The target was leucine-rich repeat-containing protein 6, a eukaryotic protein, in a sequence that may represent only one of its domains. The site lay mainly on its strands and loops, and the binder was an antibody Fv.

Target sequence: MVRITEDMVRKRSEHNEMQISTLEEISLHQQDIERLEYLDKWCRDLKILYLQSNLIPKIENVGRLKKLEYINLALNNVEKIENLEGCESLKKLDLTVNFVGELTSVESLKGLYNFREL

Starting heavy and light chains: VH: QVQLQESGPGLVKPSETLSLTCTVSGGSISNHYLSWIRQPPGKGLEWIGYIFEERFPVYNPSLKSRVTISVDTAKNQFSLNLNSVTAADTAVYYCARDNLKRGRGGRYTYVMSVWGQGTPVTVSS VL: DIVMTQSPLSLPVTPGEPASMSCRSSQSLVNRLGENFLDWYLQKPGQSPQLLIYLASNRASGVSDRFSGSGSGTNFTLKISRVEAEDVGVYYCMQHRQEPRTFGPGTKVDIK

Co-folded model of the target and the binder:
């Protein structure tokens, strides 16, 4: 199971020995990531998060990313739009080529004042 | 039909910057990986790097200190700058775009499927 | 970096006969879902490379069914069931399993 690690975040952001807690943007595309986790603890200042072409089955562990404006989850295994209620700054979500099939899954977006693009 | 066309000077002096532009027609550059590749005379292909959505370029480590790839979304173009060139940088330069292709189990994967025709660049005094 | 090798580097062929070439990678190109991130390109004389086979075994649009790709992990094969004169050129494999993307040195196919 490939999981997100601090080392992966440091290498992909070129923050090898630096503090990642203030990181505002990162691309973790095509890292074979199987679970969305840890970024809500390590990188709370994230505004832009690219995760395309991974193996993520569920949107989770992102609600503490209060500054997150854009998340790209294209080409993953996501089945529901859920657990985004806490992403208060979210403006855009890309779920191109996933498995989203439930109309009720969009309810997590209803309270997002700034959301404009799905 | 998506078409890619490289443009730029064919002759560059040593120590100067090589600047090329790829113009995309018949399709979008948004949500696509956009690559530059080169081929020295009589030699194989070398991937220079790519960019996705105007940010997060990735460069071949062999060139990373000298290369910049950028996107101009308004013009539907992306560009290559290679600093401090030498005769070793003489090559045909190609641009390419990934497209989504259906693979195993019906899953889609980005594949570098559309190439420009290439533009020769000579580095010489 | 994943090092790609190809064999043979030169492949003289007789029209009408089958041909085969191989590509090897220094690391596995398969992901956990069994997809192999290995593509084949043909560069005909004086032309840019064109996609021939993607993801090890899928023919690109417009490519003759005389071409087939196979293999997994670190060993891949491209076969031509009946060579035609238009098949002359250099065949490159390329991995996109990880960055940087890397090409093999090519197999040059010529009429003998």
């Amino acid at each position: 199971m490939v999981r997100i690690t601090e080392d992966m975040v440091r290498k992909r952001s070129e923050h090898n020995e630096m503090q990642i807690s203030t990181l505002e943007e990162i691309s973790l595309h095509q890292q074979d990531i199987e679970r969305l986790e840890y970024l809500d603890k390590w990188c709370r200042d994230l505004k832009i998060l690219y995760l395309q072409s991974n193996l993520i089955p569920k949107i989770e562990n992102v609600g503490r990313l209060k500054k997150l404006e854009y998340i790209n989850l294209a080409l993953n295994n996501v089945e529901k739009i859920e657990n985004l209620e806490g992403c208060e700054s979210l403006k855009k979500l890309d779920l191109t080529v996933n498995f989203v099939g439930e109309l009720t899954s969009v309810e997590s977006l209803k309270g997002l004042y700034n959301f404009r693009e799905l | 039909q998506v078409q890619l066309q490289e443009s730029g000077p064919g002759l560059v002096k040593p120590s100067e910057t090589l600047s090329l532009t790829c113009t995309v027609s018949g399709g979008s550059i948004s949500n696509h990986y956009l690559s530059w590749i080169r081929q020295p005379p009589g030699k194989g292909l070398e991937w220079i790097g790519y960019i996705f959505e105007e940010r997060f370029p990735v460069y071949n480590p062999s060139l990373k200190s000298r290369v910049t790839i950028s996107v101009d979304t308004a013009k539907n173009q992306f560009s290559l700058n290679l600093n401090s060139v030498t005769a070793a940088d003489t090559a045909v330069y190609y641009c390419a775009r990934d497209n989504l292709k259906r693979g195993r189990g019906g899953r889609y994967t980005y594949v570098m499927s559309v190439w420009g025709q290439g533009t020769p660049v000579t580095v010489s005094s | 970096d994943i090092v790609m090798t190809q064999s043979p580097l030169s492949l003289p062929v007789t029209p009408g006969e089958p041909a085969s070439m191989s590509c090897r990678s220094s690391q596995s190109l398969v992901n956990r879902l069994g997809e192999n991130f290995l593509d084949w390109y043909l560069q005909k004389p004086g032309q840019s490379p064109q996609l021939l086979i993607y993801l090890a075994s899928n023919r690109a649009s417009g490519v003759s069914d005389r071409f087939s790709g196979s293999g997994s992990g670190t060993n891949f094969t491209l076969k031509i069931s009946r060579v035609e004169a238009e098949d002359v050129g250099v065949y490159y494999c390329m991995q996109h399993r990880q960055e940087p993307r890397t090409f093999g040195p090519g197999t040059k196919v010529d009429i003998k």

Residues were numbered sequentially along each chain. The site included target strand residues Glu25, Ser27 and Tyr50, loop residues His29, Gln30, Gln52 and Leu75, and the helical Arg12. All structures and binding outcomes were computed, and none was measured. Each candidate was made from the best design so far, initially the starting Fv, and compared with it.

Within the binder, heavy p.Phe52Ile with light p.Phe37Leu greatly decreased predicted affinity. Heavy Phe52, in CDR-H2, had rested against target Tyr50 and Gln52, while light Phe37, in CDR-L1, had only grazed target Gln30. The candidate could not be placed reliably on the target and was dropped. Losing a broad aromatic face may have mattered, but neither edit was tested alone.

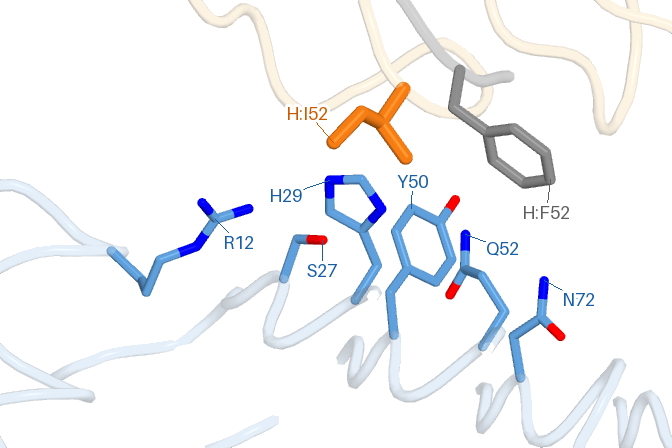
Heavy p.Phe52Ile near target His29, Tyr50 and Gln52, with the old side chain gray, the new one orange and target residues blue. Throughout, dashed lines are the polar contacts of just the one model drawn; the text goes by what most predictions agree on, which may be fewer bonds.

Once heavy p.Phe56Leu and p.Tyr110Met were in the sequence, predicted affinity was much lower. Heavy Phe56, in CDR-H2, had covered target Glu25, Ile26, Ser27, Ile48 and Tyr50, and heavy Tyr110, in CDR-H3, had lain against target Leu75. No dependable binding geometry emerged, and the pair was discarded. Both replacements were hydrophobic, suggesting that at least one position also needed a ring's size or shape.

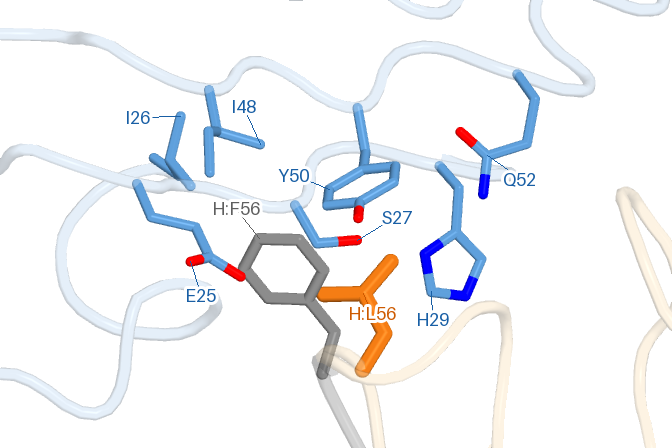
Heavy p.Phe56Leu beside target Glu25, Ile26, Ser27, Ile48 and Tyr50.

For heavy p.Tyr33Ile with p.Arg107Ala, the model expected binding to hold roughly level. Heavy Tyr33, in CDR-H1, had leaned on target His29 and hydrogen-bonded to it and to target Gln52, whereas isoleucine only brushed target His29 and Gln30. In CDR-H3, alanine gave up the hydrogen bond from heavy Arg107 to target Asn77. The pose shifted, bringing heavy Phe52 against target Ser27 and His29 and drawing CDR-H2 off target Ile48. The rearrangement may have offset the losses, but the edits were not kept.

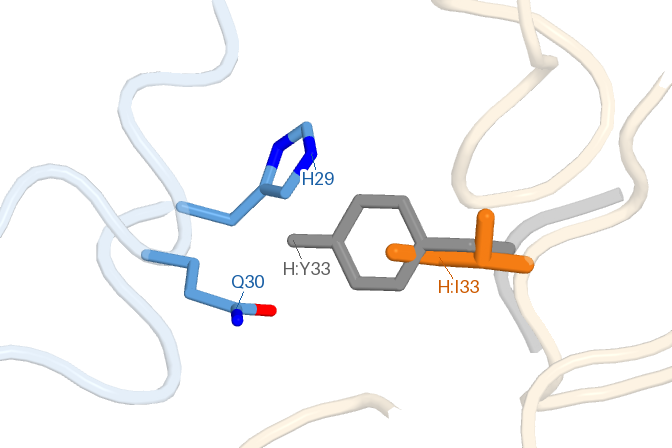
Heavy p.Tyr33Ile near target His29 and Gln30, with the old binder laid onto the new pose.

Binding was examined for heavy p.Arg55Met, and the result was a predicted gain over the best design so far. This CDR-H2 arginine had formed a salt bridge with target Glu25 and touched target Ile48. Methionine instead settled against target Ser27, His29 and Tyr50, while neighboring heavy Phe56 moved from target Ile26 and Ser27 toward target His15. A flexible, uncharged side chain on this partly aromatic surface seemed worth more than the ion pair. The edit was carried forward.

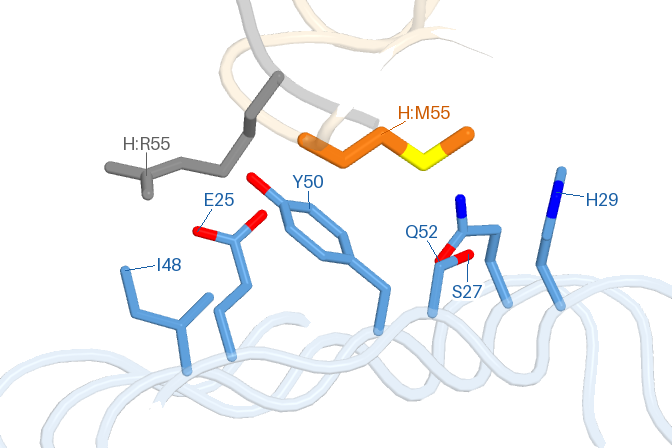
Heavy p.Arg55Met among target Glu25, Ser27, His29, Ile48 and Tyr50.

The heavy p.Met55His edit decreased the binder's predicted affinity. Histidine retained the contact with target Tyr50 but not those with target Ser27 and His29. Heavy Phe56 slid back toward target Ile26, Ser27 and Ile48, and heavy Phe52 lost target Gln52. The rigid, polar ring probably followed this surface less well than methionine, which was retained.

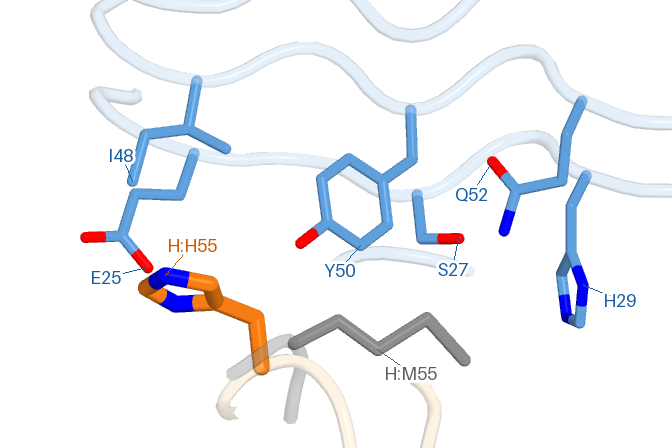
Heavy p.Met55His beside target Ser27, His29 and Tyr50.

With heavy p.Phe52Leu and light p.Leu33Phe in place, predicted affinity was far lower. The original residues had contacted target Tyr50 and Gln52 from CDR-H2, and target Leu55 from CDR-L1, respectively. The modelled arrangement was too uncertain to assign new contacts, and the candidate was set aside. Both aliphatic replacements of heavy Phe52 had now accompanied large losses, implicating its ring, although each had come with a light-chain edit.

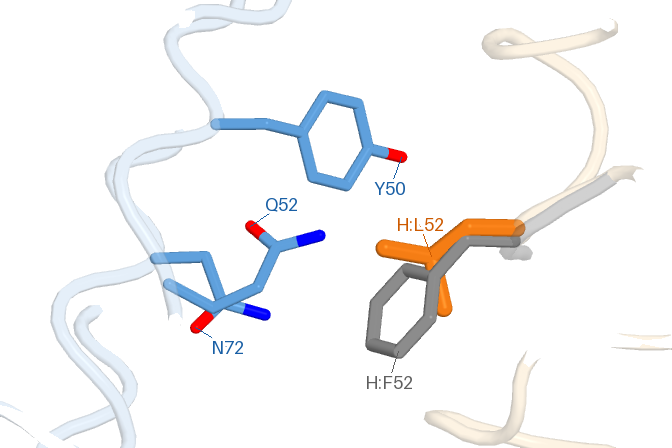
Heavy p.Phe52Leu near target Tyr50, Gln52 and Asn72, with the variant laid onto the earlier design's pose.

For heavy p.Phe56Glu, binding was expected to fall. Phenylalanine had lain against target His15 and Glu25. Glutamate stayed against His15, added a hydrogen bond to it and made a backbone hydrogen bond with Glu25. These bonds apparently did not repay the loss of the ring and the placement of a negative charge near an acidic target residue, so phenylalanine stayed.

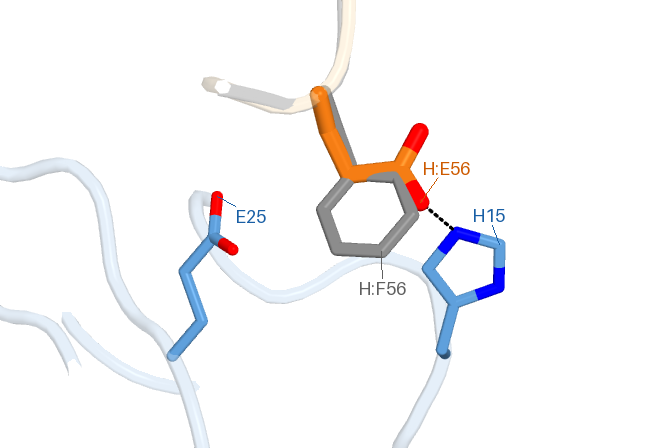
Heavy p.Phe56Glu beside target His15 and Glu25.

Evaluation of heavy p.Tyr33Asn gave a large predicted loss relative to the best design so far. Tyrosine had supplied both packing against target His29 and hydrogen bonds to target His29 and Gln52. With asparagine, no credible complex was obtained, and the edit was rejected. Since isoleucine had been tolerated here in a paired candidate, the likelier shortcoming was a lack of nonpolar bulk.

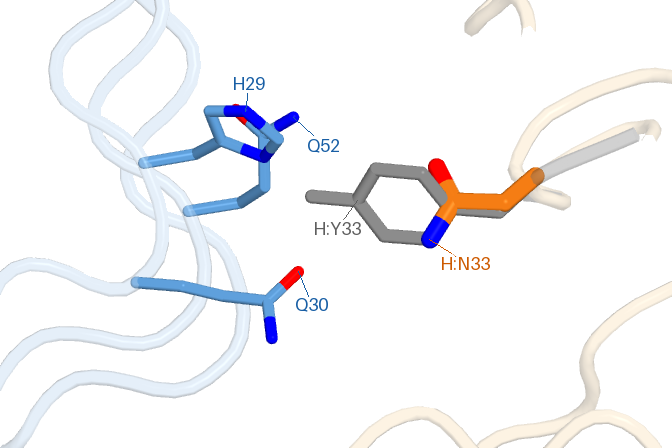
Heavy p.Tyr33Asn near target His29, Gln30 and Gln52, with the variant laid onto the earlier design's pose.

Within the binder, heavy p.Arg107Phe reduced predicted affinity. The arginine's hydrogen bond to target Asn77 disappeared, phenylalanine found no lasting contact, and heavy Met55 lost target Ser27. A ring unable to hydrogen-bond seemed a poor match for this polar spot, and arginine was kept. The earlier level result with alanine had involved another edit and a shifted pose, so it had not shown that the bond was dispensable.

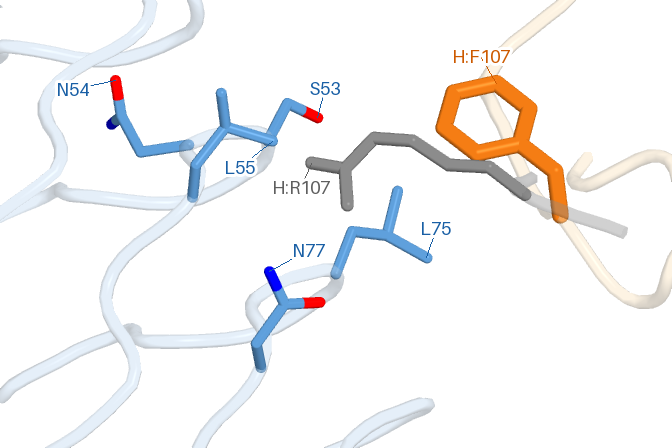
Heavy p.Arg107Phe near target Leu55, Leu75 and Asn77.

Once heavy p.Phe56Met and light p.Asn31Ile were introduced, modelled affinity was lower. Methionine touched target His15 and made a backbone hydrogen bond with target Glu25, but no longer lay against that glutamate as the ring had. Light position 31, in CDR-L1, skimmed target Asp32 with either residue, while nearby light Leu33 lost target Leu55. Either chain could have caused the decline, and neither edit was retained.

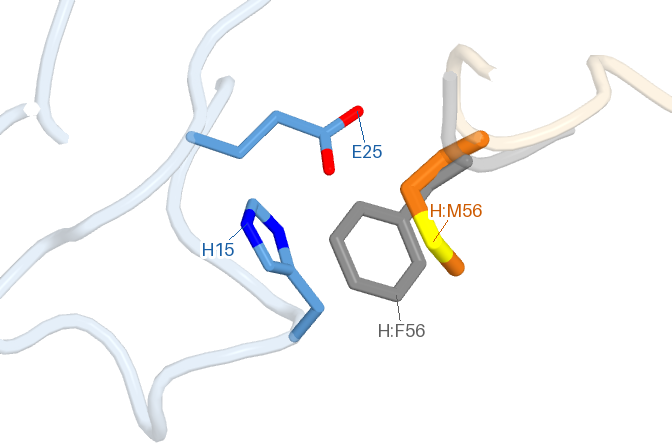
Heavy p.Phe56Met beside target His15 and Glu25.

For heavy p.Glu53Asn with p.Val58Ile, both in CDR-H2, the model expected binding to rise. Heavy Glu53 had hydrogen-bonded to target Tyr70, whereas asparagine made only glancing contact with target Tyr50 and Tyr70. Valine had made no persistent contact, and the larger isoleucine just reached target Arg12 and His29. Light Phe37 also closed against target Gln30, although heavy Met55 lost target Ser27. Relief of repulsion may have helped, since heavy Glu53 had sat near target Asp94 in the starting design. Both edits were carried forward, their contributions unresolved.

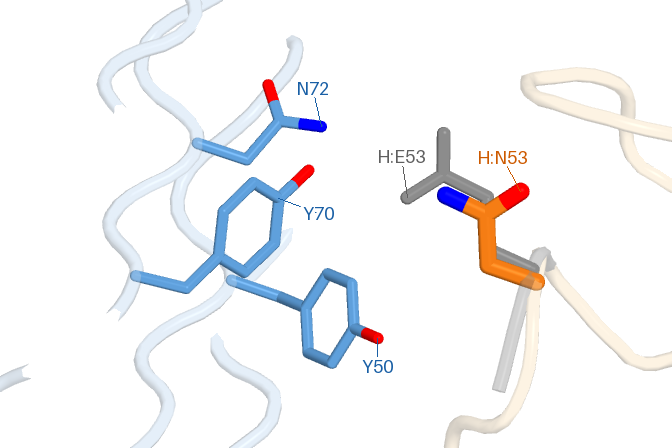
Heavy p.Glu53Asn near target Tyr50, Tyr70 and Asn72.

The heavy p.Met55Arg candidate was examined for binding, and the result was a predicted loss. Arginine recovered its salt bridge with target Glu25 and its contact with target Ile48, at the expense of methionine's contacts with target His29 and Tyr50. Heavy Asn53 gained a hydrogen bond to target Tyr50, but heavy Phe56 lost a backbone hydrogen bond with target Glu25. Methionine was kept, having outperformed arginine in both backgrounds, plausibly because an exposed salt bridge gains little over hydration of the separate charges.

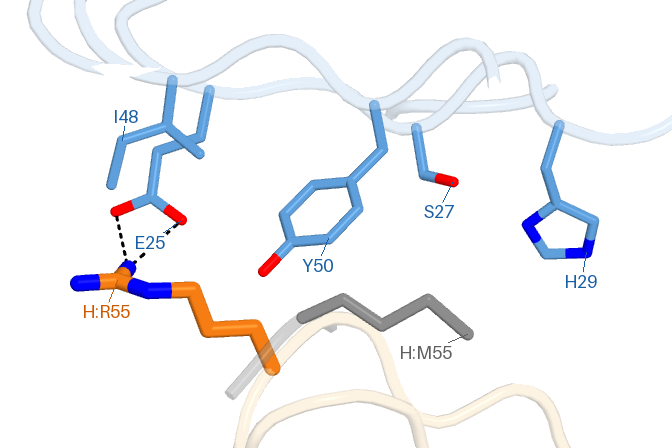
Heavy p.Met55Arg among target Glu25, His29, Ile48 and Tyr50.

Together, heavy p.Tyr33Leu and p.Tyr50Arg sharply decreased the binder's predicted affinity. Heavy Tyr33 and heavy Tyr50, the latter in CDR-H2, had both pressed against target His29. The candidate yielded no trustworthy pose and was abandoned. Removing both rings may have left that histidine unsupported, and a positive charge near target Arg12 may have added a penalty.

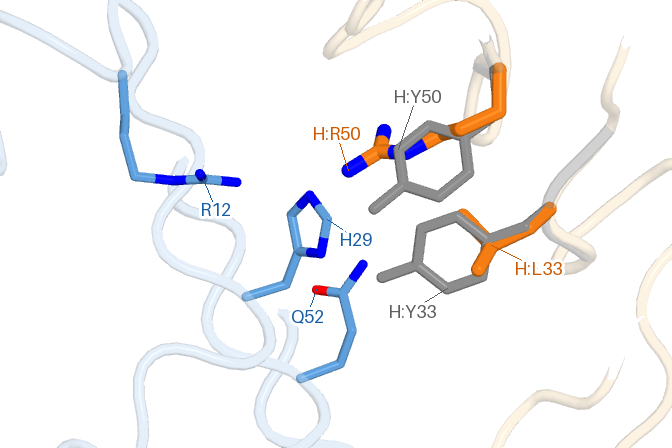
Heavy p.Tyr33Leu and p.Tyr50Arg near target Arg12, His29 and Gln52, with the variant laid onto the earlier design's pose.

After heavy p.Tyr50Ser and light p.Arg32Phe were introduced, predicted affinity was much lower. Serine removed a ring that had contacted target His29. In CDR-L1, phenylalanine replaced an arginine that had formed a salt bridge with target Glu34 and rested on target Val2 and Leu55. The placement of this Fv was uncertain, and the pair was dropped. Either the lost packing or the lost charge could have been responsible.

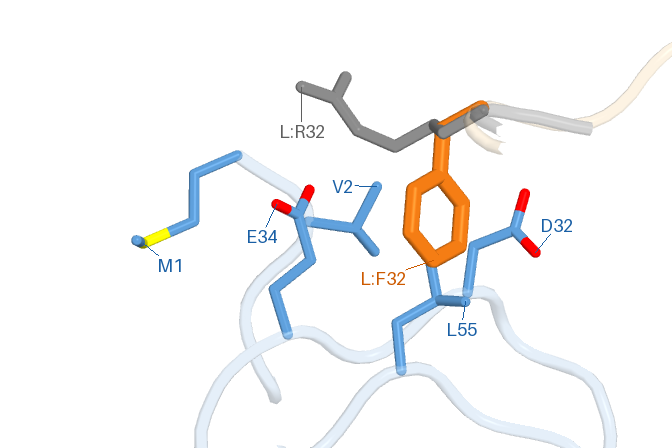
Light p.Arg32Phe near target Val2, Glu34 and Leu55, with the variant laid onto the earlier design's pose.

For heavy p.Asn53Asp with p.Ile58Glu, binding was expected to fall steeply. Heavy Asn53 had been in marginal contact with target Tyr50 and Tyr70, and heavy Ile58 with target Arg12 and His29. No reliable complex was predicted, and the edits were discarded. Such slight contacts hardly explained the loss, although adding negative charges opposite a surface bearing target Glu25 and Asp94 may have been costly.

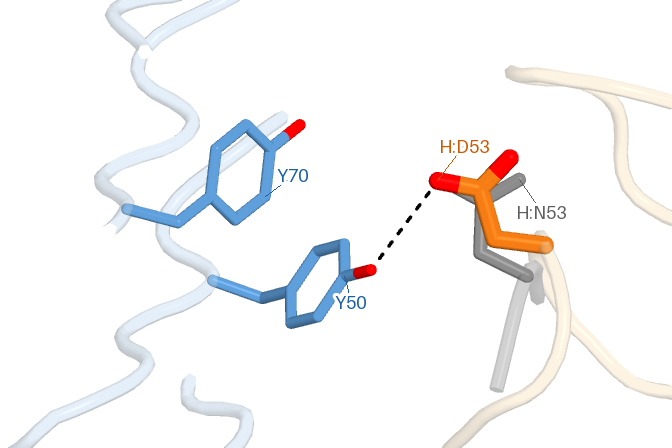
Heavy p.Asn53Asp near target Tyr50 and Tyr70.

Binding was assessed for heavy p.Tyr33Phe with p.Phe56Tyr, and the result was a predicted gain over the best design so far. Heavy Phe33 stayed against target His29 without the former hydrogen bonds to target His29 and Gln52, suggesting that the ring mattered more than its hydroxyl. Heavy Tyr56 preserved the packing and backbone hydrogen bond with target Glu25, and lay against target His15 where phenylalanine had by then been touching target Glu14. Tyrosine may have suited these polar surroundings, but neither edit could be credited alone. Both were carried forward.

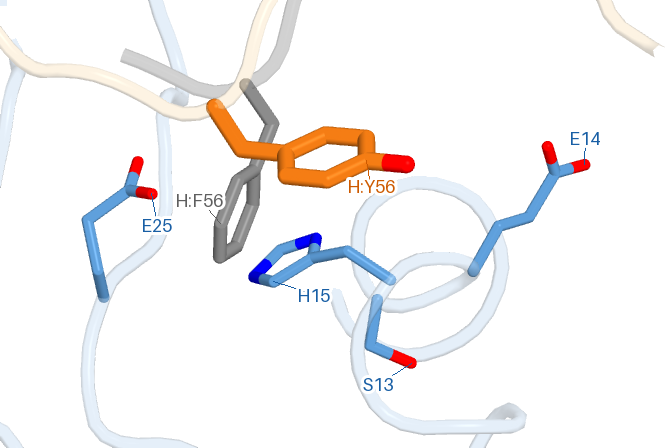
Heavy p.Phe56Tyr beside target Glu14, His15 and Glu25.

Within the binder, heavy p.Tyr110Glu greatly decreased predicted affinity. Tyrosine had rested against target Gln52 and Leu75. Glutamate still touched Leu75 and formed hydrogen bonds with target His29 and Ser53, but lost the Gln52 contact. Stripping water from a carboxylate beside a leucine, while giving up the ring, probably cost more than those bonds returned. Tyrosine was retained.

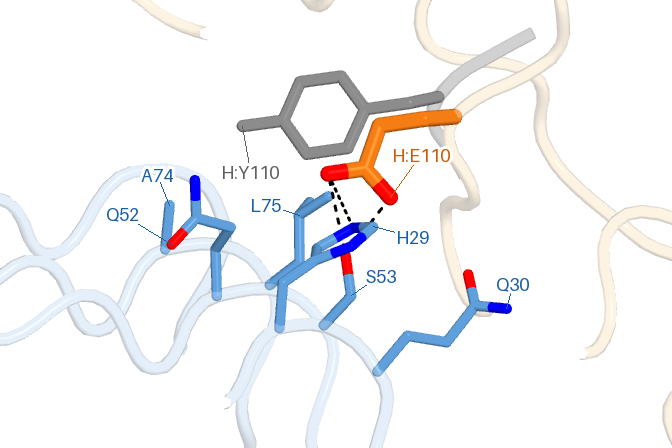
Heavy p.Tyr110Glu among target His29, Gln52, Ser53 and Leu75.

The best design overall carried heavy p.Tyr33Phe, p.Glu53Asn, p.Arg55Met, p.Phe56Tyr and p.Val58Ile, with the light chain unchanged. It was predicted to bind far better than the starting Fv, through a confidently modelled interface.

Final heavy and light chains: VH: QVQLQESGPGLVKPSETLSLTCTVSGGSISNHFLSWIRQPPGKGLEWIGYIFNEMYPIYNPSLKSRVTISVDTAKNQFSLNLNSVTAADTAVYYCARDNLKRGRGGRYTYVMSVWGQGTPVTVSS VL: DIVMTQSPLSLPVTPGEPASMSCRSSQSLVNRLGENFLDWYLQKPGQSPQLLIYLASNRASGVSDRFSGSGSGTNFTLKISRVEAEDVGVYYCMQHRQEPRTFGPGTKVDIK

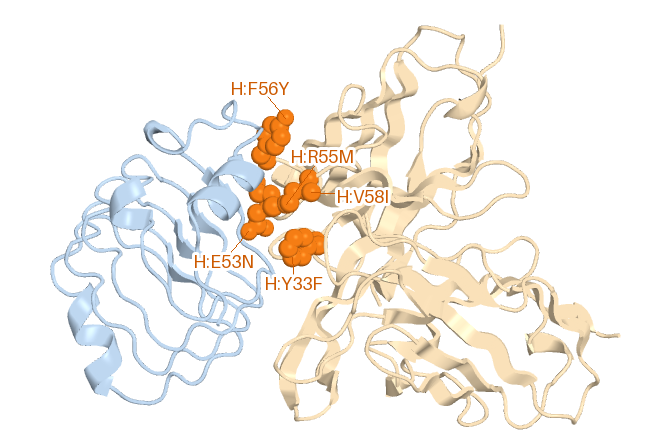
The final complex, with the target pale blue, the binder pale orange and side chains differing from the start as orange spheres.

Overall, the predictions favored an aromatic, largely uncharged center: heavy Phe33 and Tyr50 at target His29, heavy Phe52 at target Tyr50 and Gln52, heavy Tyr56 at target His15 and Glu25, and heavy Tyr110 at target Gln52 and Leu75. Support for heavy positions 50 and 52 came only from paired edits. Methionine was preferred to arginine or histidine at heavy 55, and arginine to phenylalanine at heavy 107, facing target Asn77. Neutral asparagine and isoleucine were favored jointly at heavy 53 and 58.

Around this center, the favored design kept salt bridges from light Arg32, Arg97 and Glu99 to target Glu34, Asp32 and Arg12, respectively, and from heavy Lys64 to target Glu14, though none was tested in isolation. The predictions argued against a small polar residue at heavy 33, against acids at heavy 56 or 110 or at 53 and 58 together, and against trading close packing in the center for extra hydrogen bonds or a salt bridge.